# Tuning an antibody Fv against a cupin domain

The starting design is an antibody Fv modelled against a cupin type-2 domain-containing protein from the unclassified Microgenomates group. It sits across the target's strands and adjoining loops, mainly through CDR-H2 and CDR-H3.

Target sequence: MKLIHSKTIPFQTVNHVGSTVQKKVLIDKGIIPSLEKFSLATFKPGESAPSHVHTSMYEVYFVDQGLITFTVSSKKIELQKGDCLIIEPNEEHAAINTTQSPTHLIYLGIANG

Starting design: VH: QVQLVQSGAEVKKPGSSVKVSCKASGGSIRDMVLSWVRQAPGQGLEWMGWIWALFDATNYAQKFQGRVIITADESSNTAYMELNSLKSEDTAVYYCAKQPIKYFGAKDDDDDWQKNIWGQGTMVTVSS VL: DIVLTQTPLSLPVSLGDQASISCRSSQSLVDSDGINMLHWYLQKPGQSPKLLIYKASKRASGVPDRFSGSGSGTDFTLKISRVEAEDLGVYFCSQTLYVFILTFGAGTKLELK

Structure prediction before any mutation:
Amino acid sequence: MKLIHSKTIPFQTVNHVGSTVQKKVLIDKGIIPSLEKFSLATFKPGESAPSHVHTSMYEVYFVDQGLITFTVSSKKIELQKGDCLIIEPNEEHAAINTTQSPTHLIYLGIANG
Amino acid sequence: QVQLVQSGAEVKKPGSSVKVSCKASGGSIRDMVLSWVRQAPGQGLEWMGWIWALFDATNYAQKFQGRVIITADESSNTAYMELNSLKSEDTAVYYCAKQPIKYFGAKDDDDDWQKNIWGQGTMVTVSS
Amino acid sequence: DIVLTQTPLSLPVSLGDQASISCRSSQSLVDSDGINMLHWYLQKPGQSPKLLIYKASKRASGVPDRFSGSGSGTDFTLKISRVEAEDLGVYFCSQTLYVFILTFGAGTKLELK
């Protein structure tokens, strides 16, 4: 059994001046077989993840709060609280928070065998 | 570097439509947020809406909702603004402009602000 | 809706004068990171607007240091320490507090006496 207390992990979710911290890695590579990363992420209003692709990894995005827009292989996908998106290897994807509120995501990267 | 070149001046009758083009060079329109802004003669600047073709995303100012259609054609690297049901008060110079983007995980967007790019403007005259 | 009020609307000057232009917002322009999302443009006759100052006080590339911006929250000022002939035109303040939404002030015409 391993317990991770998120409060001991460096991460500040703030709605004001000075915060540039946007990701909190709870489980890093090497702890669970095939799990590359388990993290909490916040997309501030107007923030975009640029278009990119992974050839050997699955990505899972779960929306804990807010709204976010993805494009995956040129298809637009809008996610809301409770939605879960699986991005497969070789799928080009990007994301944007076009709303005026922060979006909180849970992210997993899973190695393709 | 990135440039935005717009279509030429147009003269239109009330009730008709106009479609202004904005062709990008030095960068892909897919990866840009393009706004349309107009300026009536002797007046200030008025934002009309934006498009981000990568996300098939648009947003229109309330004043123009229902009359304006902003589109993009990635194959020609060109954005379009169509304004319908023209009135004399729509006489203006119409601009396209690239807006800065803040990327997730980036420290700031200052480099993108330094690349403030506007098209040269397109005069649209609506007269009887 | 955010309203930007510029004063004065017309500012007659002699070359070499110091000039000061005010922009007041109907609501605070401070974003969730503490950044003032107020910008200044100059439009010369027959030209498109050109960015001078962004985020209240940062000069755009190629803008002379005689231009300075200041202020926070709802009250902002653009100053020109010594007006030159190339500075004549209409100055607009603009805000981008809401994601990709723009609002402009009515403009201040800087002109020779």
């Amino acid at each position: 059994m391993k317990l991770i207390h998120s409060k001991t992990i460096p991460f500040q979710t703030v709605n004001h001046v000075g915060s540039t911290v946007q990701k909190k890695v709870l489980i890093d590579k090497g702890i669970i077989p095939s799990l590359e990363k388990f993290s909490l992420a916040t997309f501030k209003p107007g923030e975009s993840a640029p278009s990119h692709v992974h050839t050997s990894m699955y990505e899972v995005y779960f929306v804990d709060q807010g709204l976010i827009t993805f494009t995956v292989s040129s298809k637009k996908i809008e996610l809301q609280k409770g939605d879960c998106l699986i991005i497969e290897p070789n799928e080009e994807h990007a994301a944007i928070n076009t709303t005026q509120s922060p979006t909180h995501l849970i992210y997993l990267g899973i190695a393709n065998g | 570097q990135v440039q935005l070149v717009q279509s030429g001046a147009e003269v239109k009758k009330p009730g008709s439509s106009v479609k202004v083009s904005c062709k990008a060079s030095g960068g892909s329109i897919r990866d840009m947020v393009l706004s349309w802004v107009r300026q009536a003669p002797g007046q200030g600047l008025e934002w009309m809406g934006w498009i981000w073709a990568l996300f098939d995303a648009t947003n229109y100012a309330q004043k123009f909702q229902g009359r304006v259609i902003i589109t993009a054609d990635e194959s020609s690297n060109t954005a379009y603004m169509e304004l319908n049901s023209l009135k004399s008060e729509d006489t203006a110079v119409y601009y396209c402009a690239k807006q800065p983007i803040k990327y997730f995980g980036a420290k700031d967007d200052d480099d993108d602000w330094q690349k403030n790019i506007w098209g040269q403007g397109t005069m649209v005259t609506v007269s009887s | 809706d955010i309203v930007l009020t510029q004063t004065p609307l017309s500012l007659p000057v002699s070359l070499g004068d110091q000039a000061s232009i005010s922009c007041r917002s109907s609501q605070s322009l401070v974003d969730s990171d503490g950044i003032n999302m107020l910008h200044w443009y100059l439009q010369k006759p027959g030209q498109s607007p050109k960015l001078l100052i962004y985020k209240a006080s940062k000069r755009a590339s190629g803008v002379p240091d005689r231009f300075s911006g200041s202020g926070s929250g709802t009250d902002f000022t653009l100053k020109i320490s010594r007006v030159e002939a190339e500075d004549l035109g209409v100055y607009f303040c603009s805000q981008t507090l809401y994601v990709f939404i723009l609002t402009f002030g009515a403009g201040t015409k800087l002109e020779l006496k």

Numbering runs sequentially along each chain rather than following an antibody scheme. Binder residues are marked VH or VL, and unmarked residues belong to the target.

In CDR-H2, VH F55 lies across T69, F70, T71, A94, A95 and I96. In CDR-H3, VH K102 and VH F104 form backbone hydrogen bonds with S48. VL D33 makes a salt bridge with K44, and VL V99 rests against P45, G46, T98 and Q100.

All structures and effects on binding here are computed predictions, not measurements. Each variant is built on and compared with the reference, meaning the best design so far.

## The VL loops

The first variant changes A to V at position 60 of VL, a CDR-L2 residue with no steady target contact. It scores about level with the reference and is not kept. Valine makes no lasting contact either, so its extra bulk probably goes unnoticed by the target.

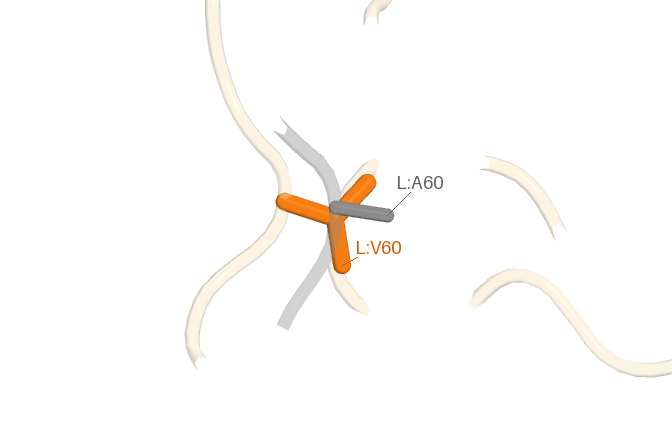
A to V at VL position 60, with no target residue near enough to draw; close-ups show old side chains in gray, new ones in orange and target residues in blue. Throughout, dashed lines are the polar contacts of just the one model drawn; the text goes by what most predictions agree on, which may be fewer bonds.

In CDR-L3, the next substitution is Y to Q at position 98 of VL, where the tyrosine leans on Q100. This is computed to be favorable, and the variant becomes the reference. Glutamine only grazes Q100, and VH F55 loses its contact with T69. The contacts do not explain the gain, though a large ring may be an awkward fit here.

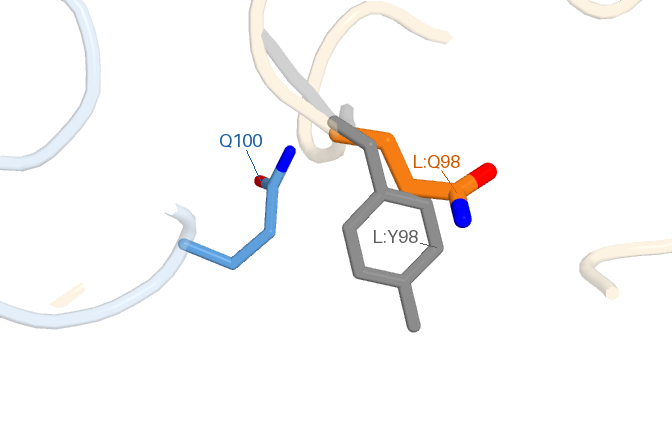
Y to Q at VL position 98, beside target Q100.

## CDR-H3 and CDR-H2

Two VH substitutions come together in CDR-H3: F to I at position 104 and A to I at position 106. The phenylalanine covers A41, T42 and F43, while the alanine brushes S19. The pair makes little computed difference, so the reference stands.

VH I104 meets V21, F43, S48 and A49 and keeps the backbone bond to S48. VH I106 skims G18, S19 and T20, and VH F55 regains T69. One set of nonpolar contacts seems to replace another, although the substitutions could also offset each other.

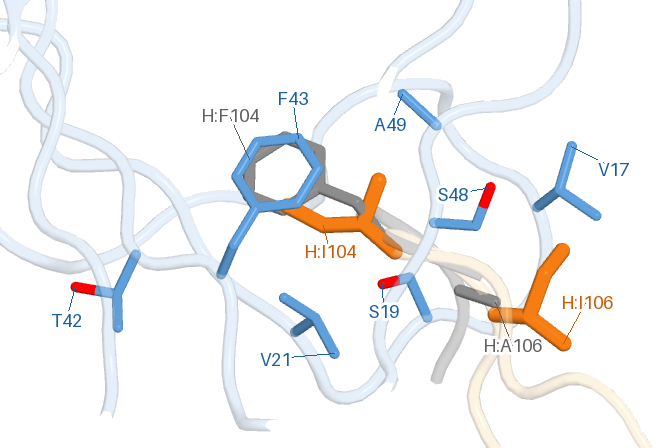
F to I at VH position 104 and A to I at VH position 106, with target V17, S19, V21, T42, F43, S48 and A49.

Another VH variant combines W to F at position 52 with D to E at position 112. The tryptophan, in CDR-H2, touches S48 and I96; the aspartate, in CDR-H3, has no steady contact. The variant scores above the reference, and both substitutions are carried forward.

VH F52 keeps only I96, VH E112 stays off the target, and VH F55 recovers T69. A smaller ring may let CDR-H2 settle more comfortably, but the gain cannot be assigned to either substitution alone.

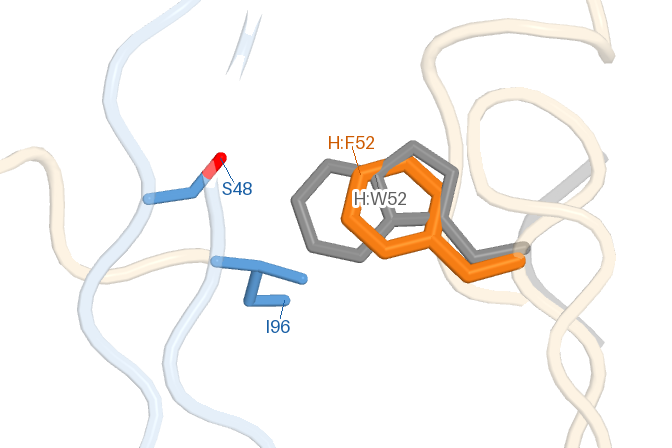
W to F at VH position 52, with target S48 and I96.

Next come L to I at position 54 and F to V at position 55 of VH. The leucine rests on T71, and the phenylalanine spans T69 to T71 and A94 to I96. This combination scores far below the reference and is dropped.

VH I54 touches A94 and forms a backbone hydrogen bond to T71, while VH V55 reaches only T69 and I96. A salt bridge from VH R30 to E92 and a contact between VL F100 and G46 appear too. Valine is probably too small to cover these strands as the ring does, though the isoleucine may share responsibility.

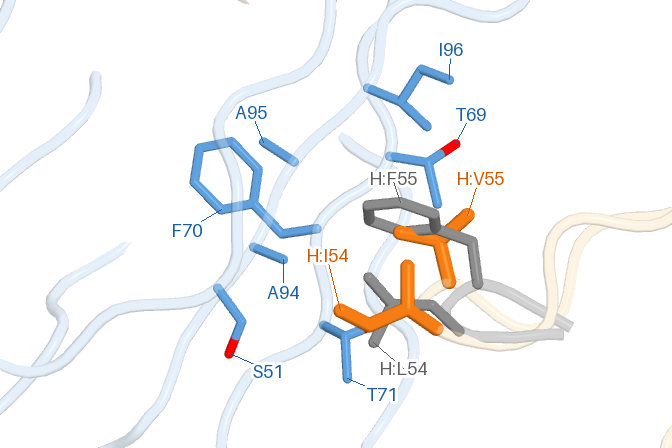
L to I at VH position 54 and F to V at VH position 55, with target T69, F70, T71, A94, A95 and I96.

## CDR-L2 and the edge of CDR-H2

K to N at position 58 of VL alters a CDR-L2 residue with no steady hold on the target. The prediction hardly moves, and lysine stays. Asparagine also sits clear of the interface, which likely explains why removing the charge matters so little.

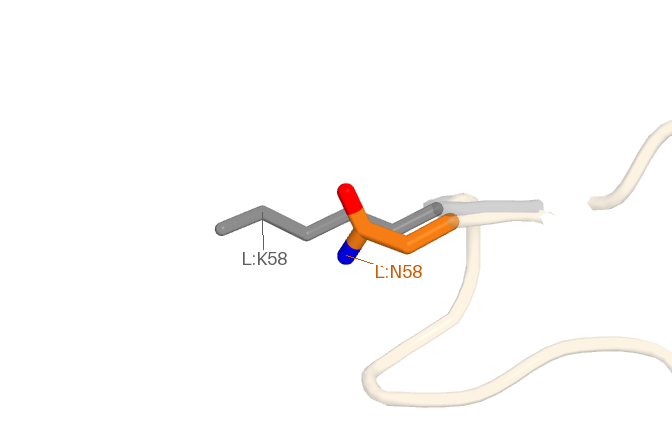
K to N at VL position 58, with no target residue close enough to draw.

In CDR-H2, A to L at position 57 of VH replaces another residue lacking steady contact. The substitution is computed to be favorable and joins the reference. Leucine reaches T69, and elsewhere VH F104 picks up V21. The longer nonpolar side chain plausibly covers threonine surface that alanine cannot reach, extending the patch around VH F55.

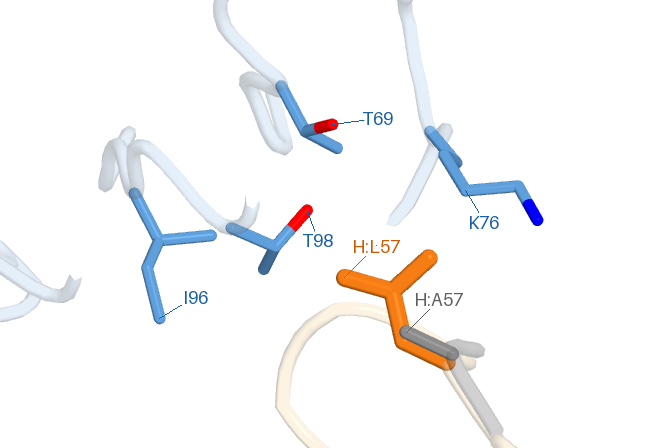
A to L at VH position 57, with target T69, K76, I96 and T98.

## Around S48 and the neighboring strands

One variant alters both chains: Y to L at position 103 of VH and D to N at position 33 of VL. The tyrosine lies against H16, S48 and P50, and the aspartate forms the salt bridge with K44. Together they score below the reference and are set aside.

VH L103 makes only glancing contact with S48 and P50, VL N33 meets K44 with a hydrogen bond instead of a charge pair, and VH F104 loses V21. Losing the ring against proline, the charge against lysine, or both could account for the drop.

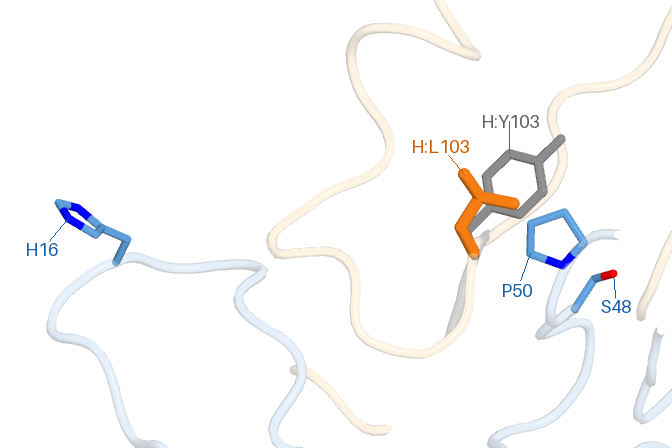
Y to L at VH position 103, with target H16, S48 and P50.

The following variant takes F to G at position 55 and G to S at position 105 of VH. The phenylalanine covers F70, T71 and A94 to I96, and the glycine shares a backbone hydrogen bond with V14. The result is computed to be strongly unfavorable, and neither substitution is kept.

VH G55 scarcely meets T69, T71 and K76, while VH S105 loses the V14 bond and just brushes V21. New contacts from VH W50 to T98, VH L54 to T71 and VH D56 to K76 do not compensate. Removing the ring probably leaves the strands exposed, and serine may also disturb a backbone shape that glycine permits.

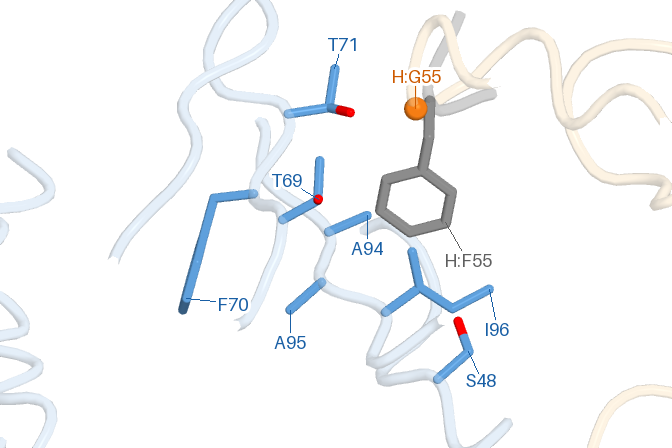
F to G at VH position 55, with target S48, T69, F70, T71, A94, A95 and I96.

F to Y at position 104 of VH adds a hydroxyl to a ring touching V21, Q22 and A41 to F43. It scores much like the reference, which is retained. Tyrosine hydrogen-bonds to the Q22 backbone, lies against F43 and A49, and preserves the S48 backbone bond. The polar gain may simply balance the lost packing.

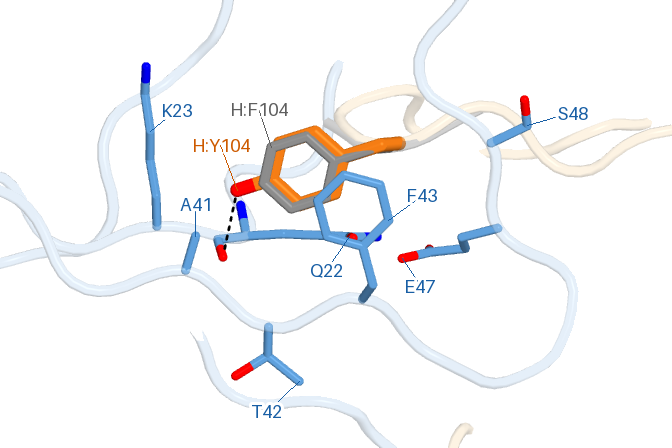
F to Y at VH position 104, with target Q22, K23, A41, T42, F43, E47 and S48.

Further along CDR-H3, K to H at position 107 of VH replaces a lysine that grazes T13. The computed effect is neutral, and the reference is unchanged. Histidine skims V17 and G18, VH G105 gains a backbone hydrogen bond to Q22, and VH F104 releases V21. Both side chains seem too peripheral to matter much.

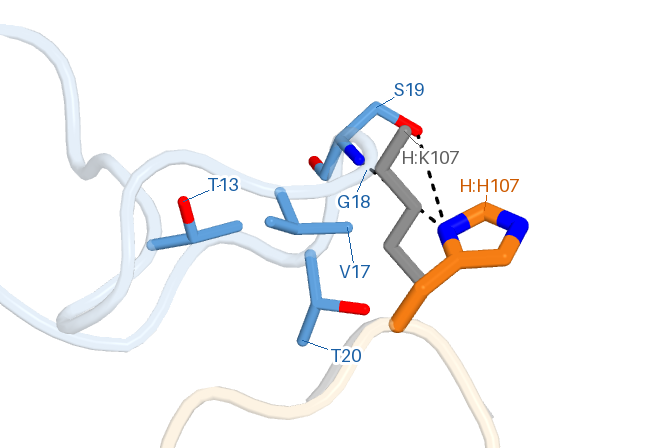
K to H at VH position 107, with target T13, V17, G18, S19 and T20.

## The I96 and Q100 side

L to Y at position 57 of VH swaps out the leucine that rests on T69. The variant falls below the reference, so leucine remains. Tyrosine contacts K76 and T98 instead, and VH F104 loses V21. Since neither alanine nor tyrosine holds T69, covering that threonine may be what suits leucine to this spot.

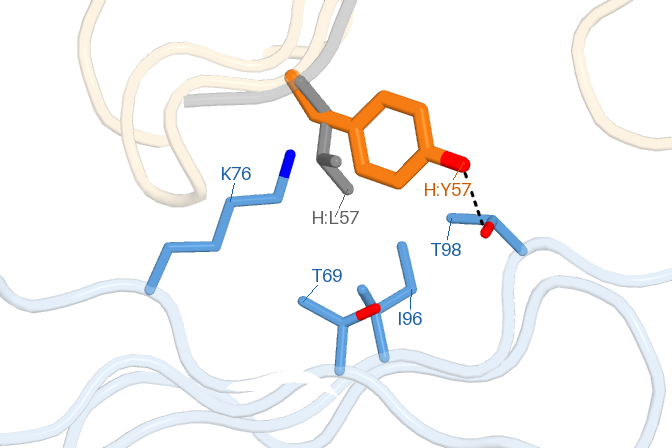
L to Y at VH position 57, with target T69, K76, I96 and T98.

With Q to L at position 98 of VL, the outgoing glutamine has only a light touch on Q100. The two designs score about equally, and glutamine is kept. Leucine sits more firmly against Q100, as the original tyrosine does. That suggests avoiding the large ring matters more here than polarity or closeness to Q100.

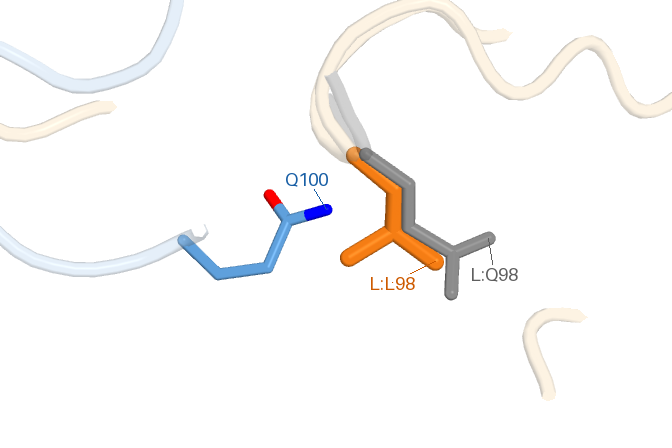
Q to L at VL position 98, beside target Q100.

F to Y at position 52 of VH modifies the ring lying on I96. It scores neither clearly above nor below the reference and is not adopted. Tyrosine keeps I96 and hydrogen-bonds to S48, while VH F55 loses F70 and VH F104 loses V21. Those losses may cancel the new bond.

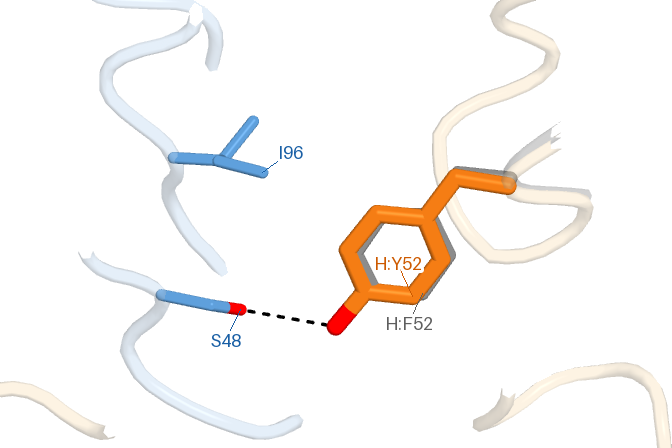
F to Y at VH position 52, with target S48 and I96.

## The whole interface

The best design carries Y to Q at position 98 of VL and, in VH, W to F at position 52, A to L at position 57 and D to E at position 112. It scores far above the start, with a confidently predicted interface.

Final design: VH: QVQLVQSGAEVKKPGSSVKVSCKASGGSIRDMVLSWVRQAPGQGLEWMGWIFALFDLTNYAQKFQGRVIITADESSNTAYMELNSLKSEDTAVYYCAKQPIKYFGAKDDDDEWQKNIWGQGTMVTVSS VL: DIVLTQTPLSLPVSLGDQASISCRSSQSLVDSDGINMLHWYLQKPGQSPKLLIYKASKRASGVPDRFSGSGSGTDFTLKISRVEAEDLGVYFCSQTLQVFILTFGAGTKLELK

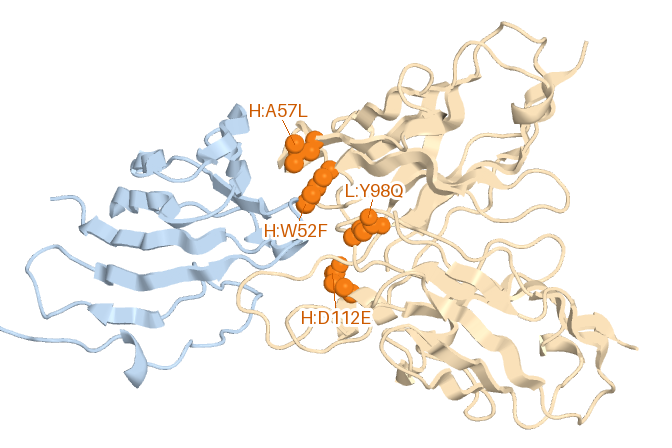
The final complex, with the target pale blue, the binder pale orange and side chains that differ from the start as orange spheres.

The predictions favor nonpolar cover for the strands bearing T69 to T71 and A94 to I96: phenylalanine at VH 55, phenylalanine or tyrosine at VH 52, and leucine rather than alanine or tyrosine at VH 57. Both variants that shrink VH F55 score far lower, although each includes another substitution.

Around S48, the favored design keeps the backbone bonds from VH K102 and VH F104, with a large, mostly nonpolar side chain at VH 104 against F43. It also retains the VH Y103 ring on P50, glycine at VH 105 and the negative charge of VL D33 opposite K44, none of them tested alone. Near Q100, VL V99 supplies the close contact, while VL 98 is predicted to prefer glutamine or leucine to tyrosine. Above all, the predictions argue against trading the central aromatic rings for small side chains, even when new contacts appear around them.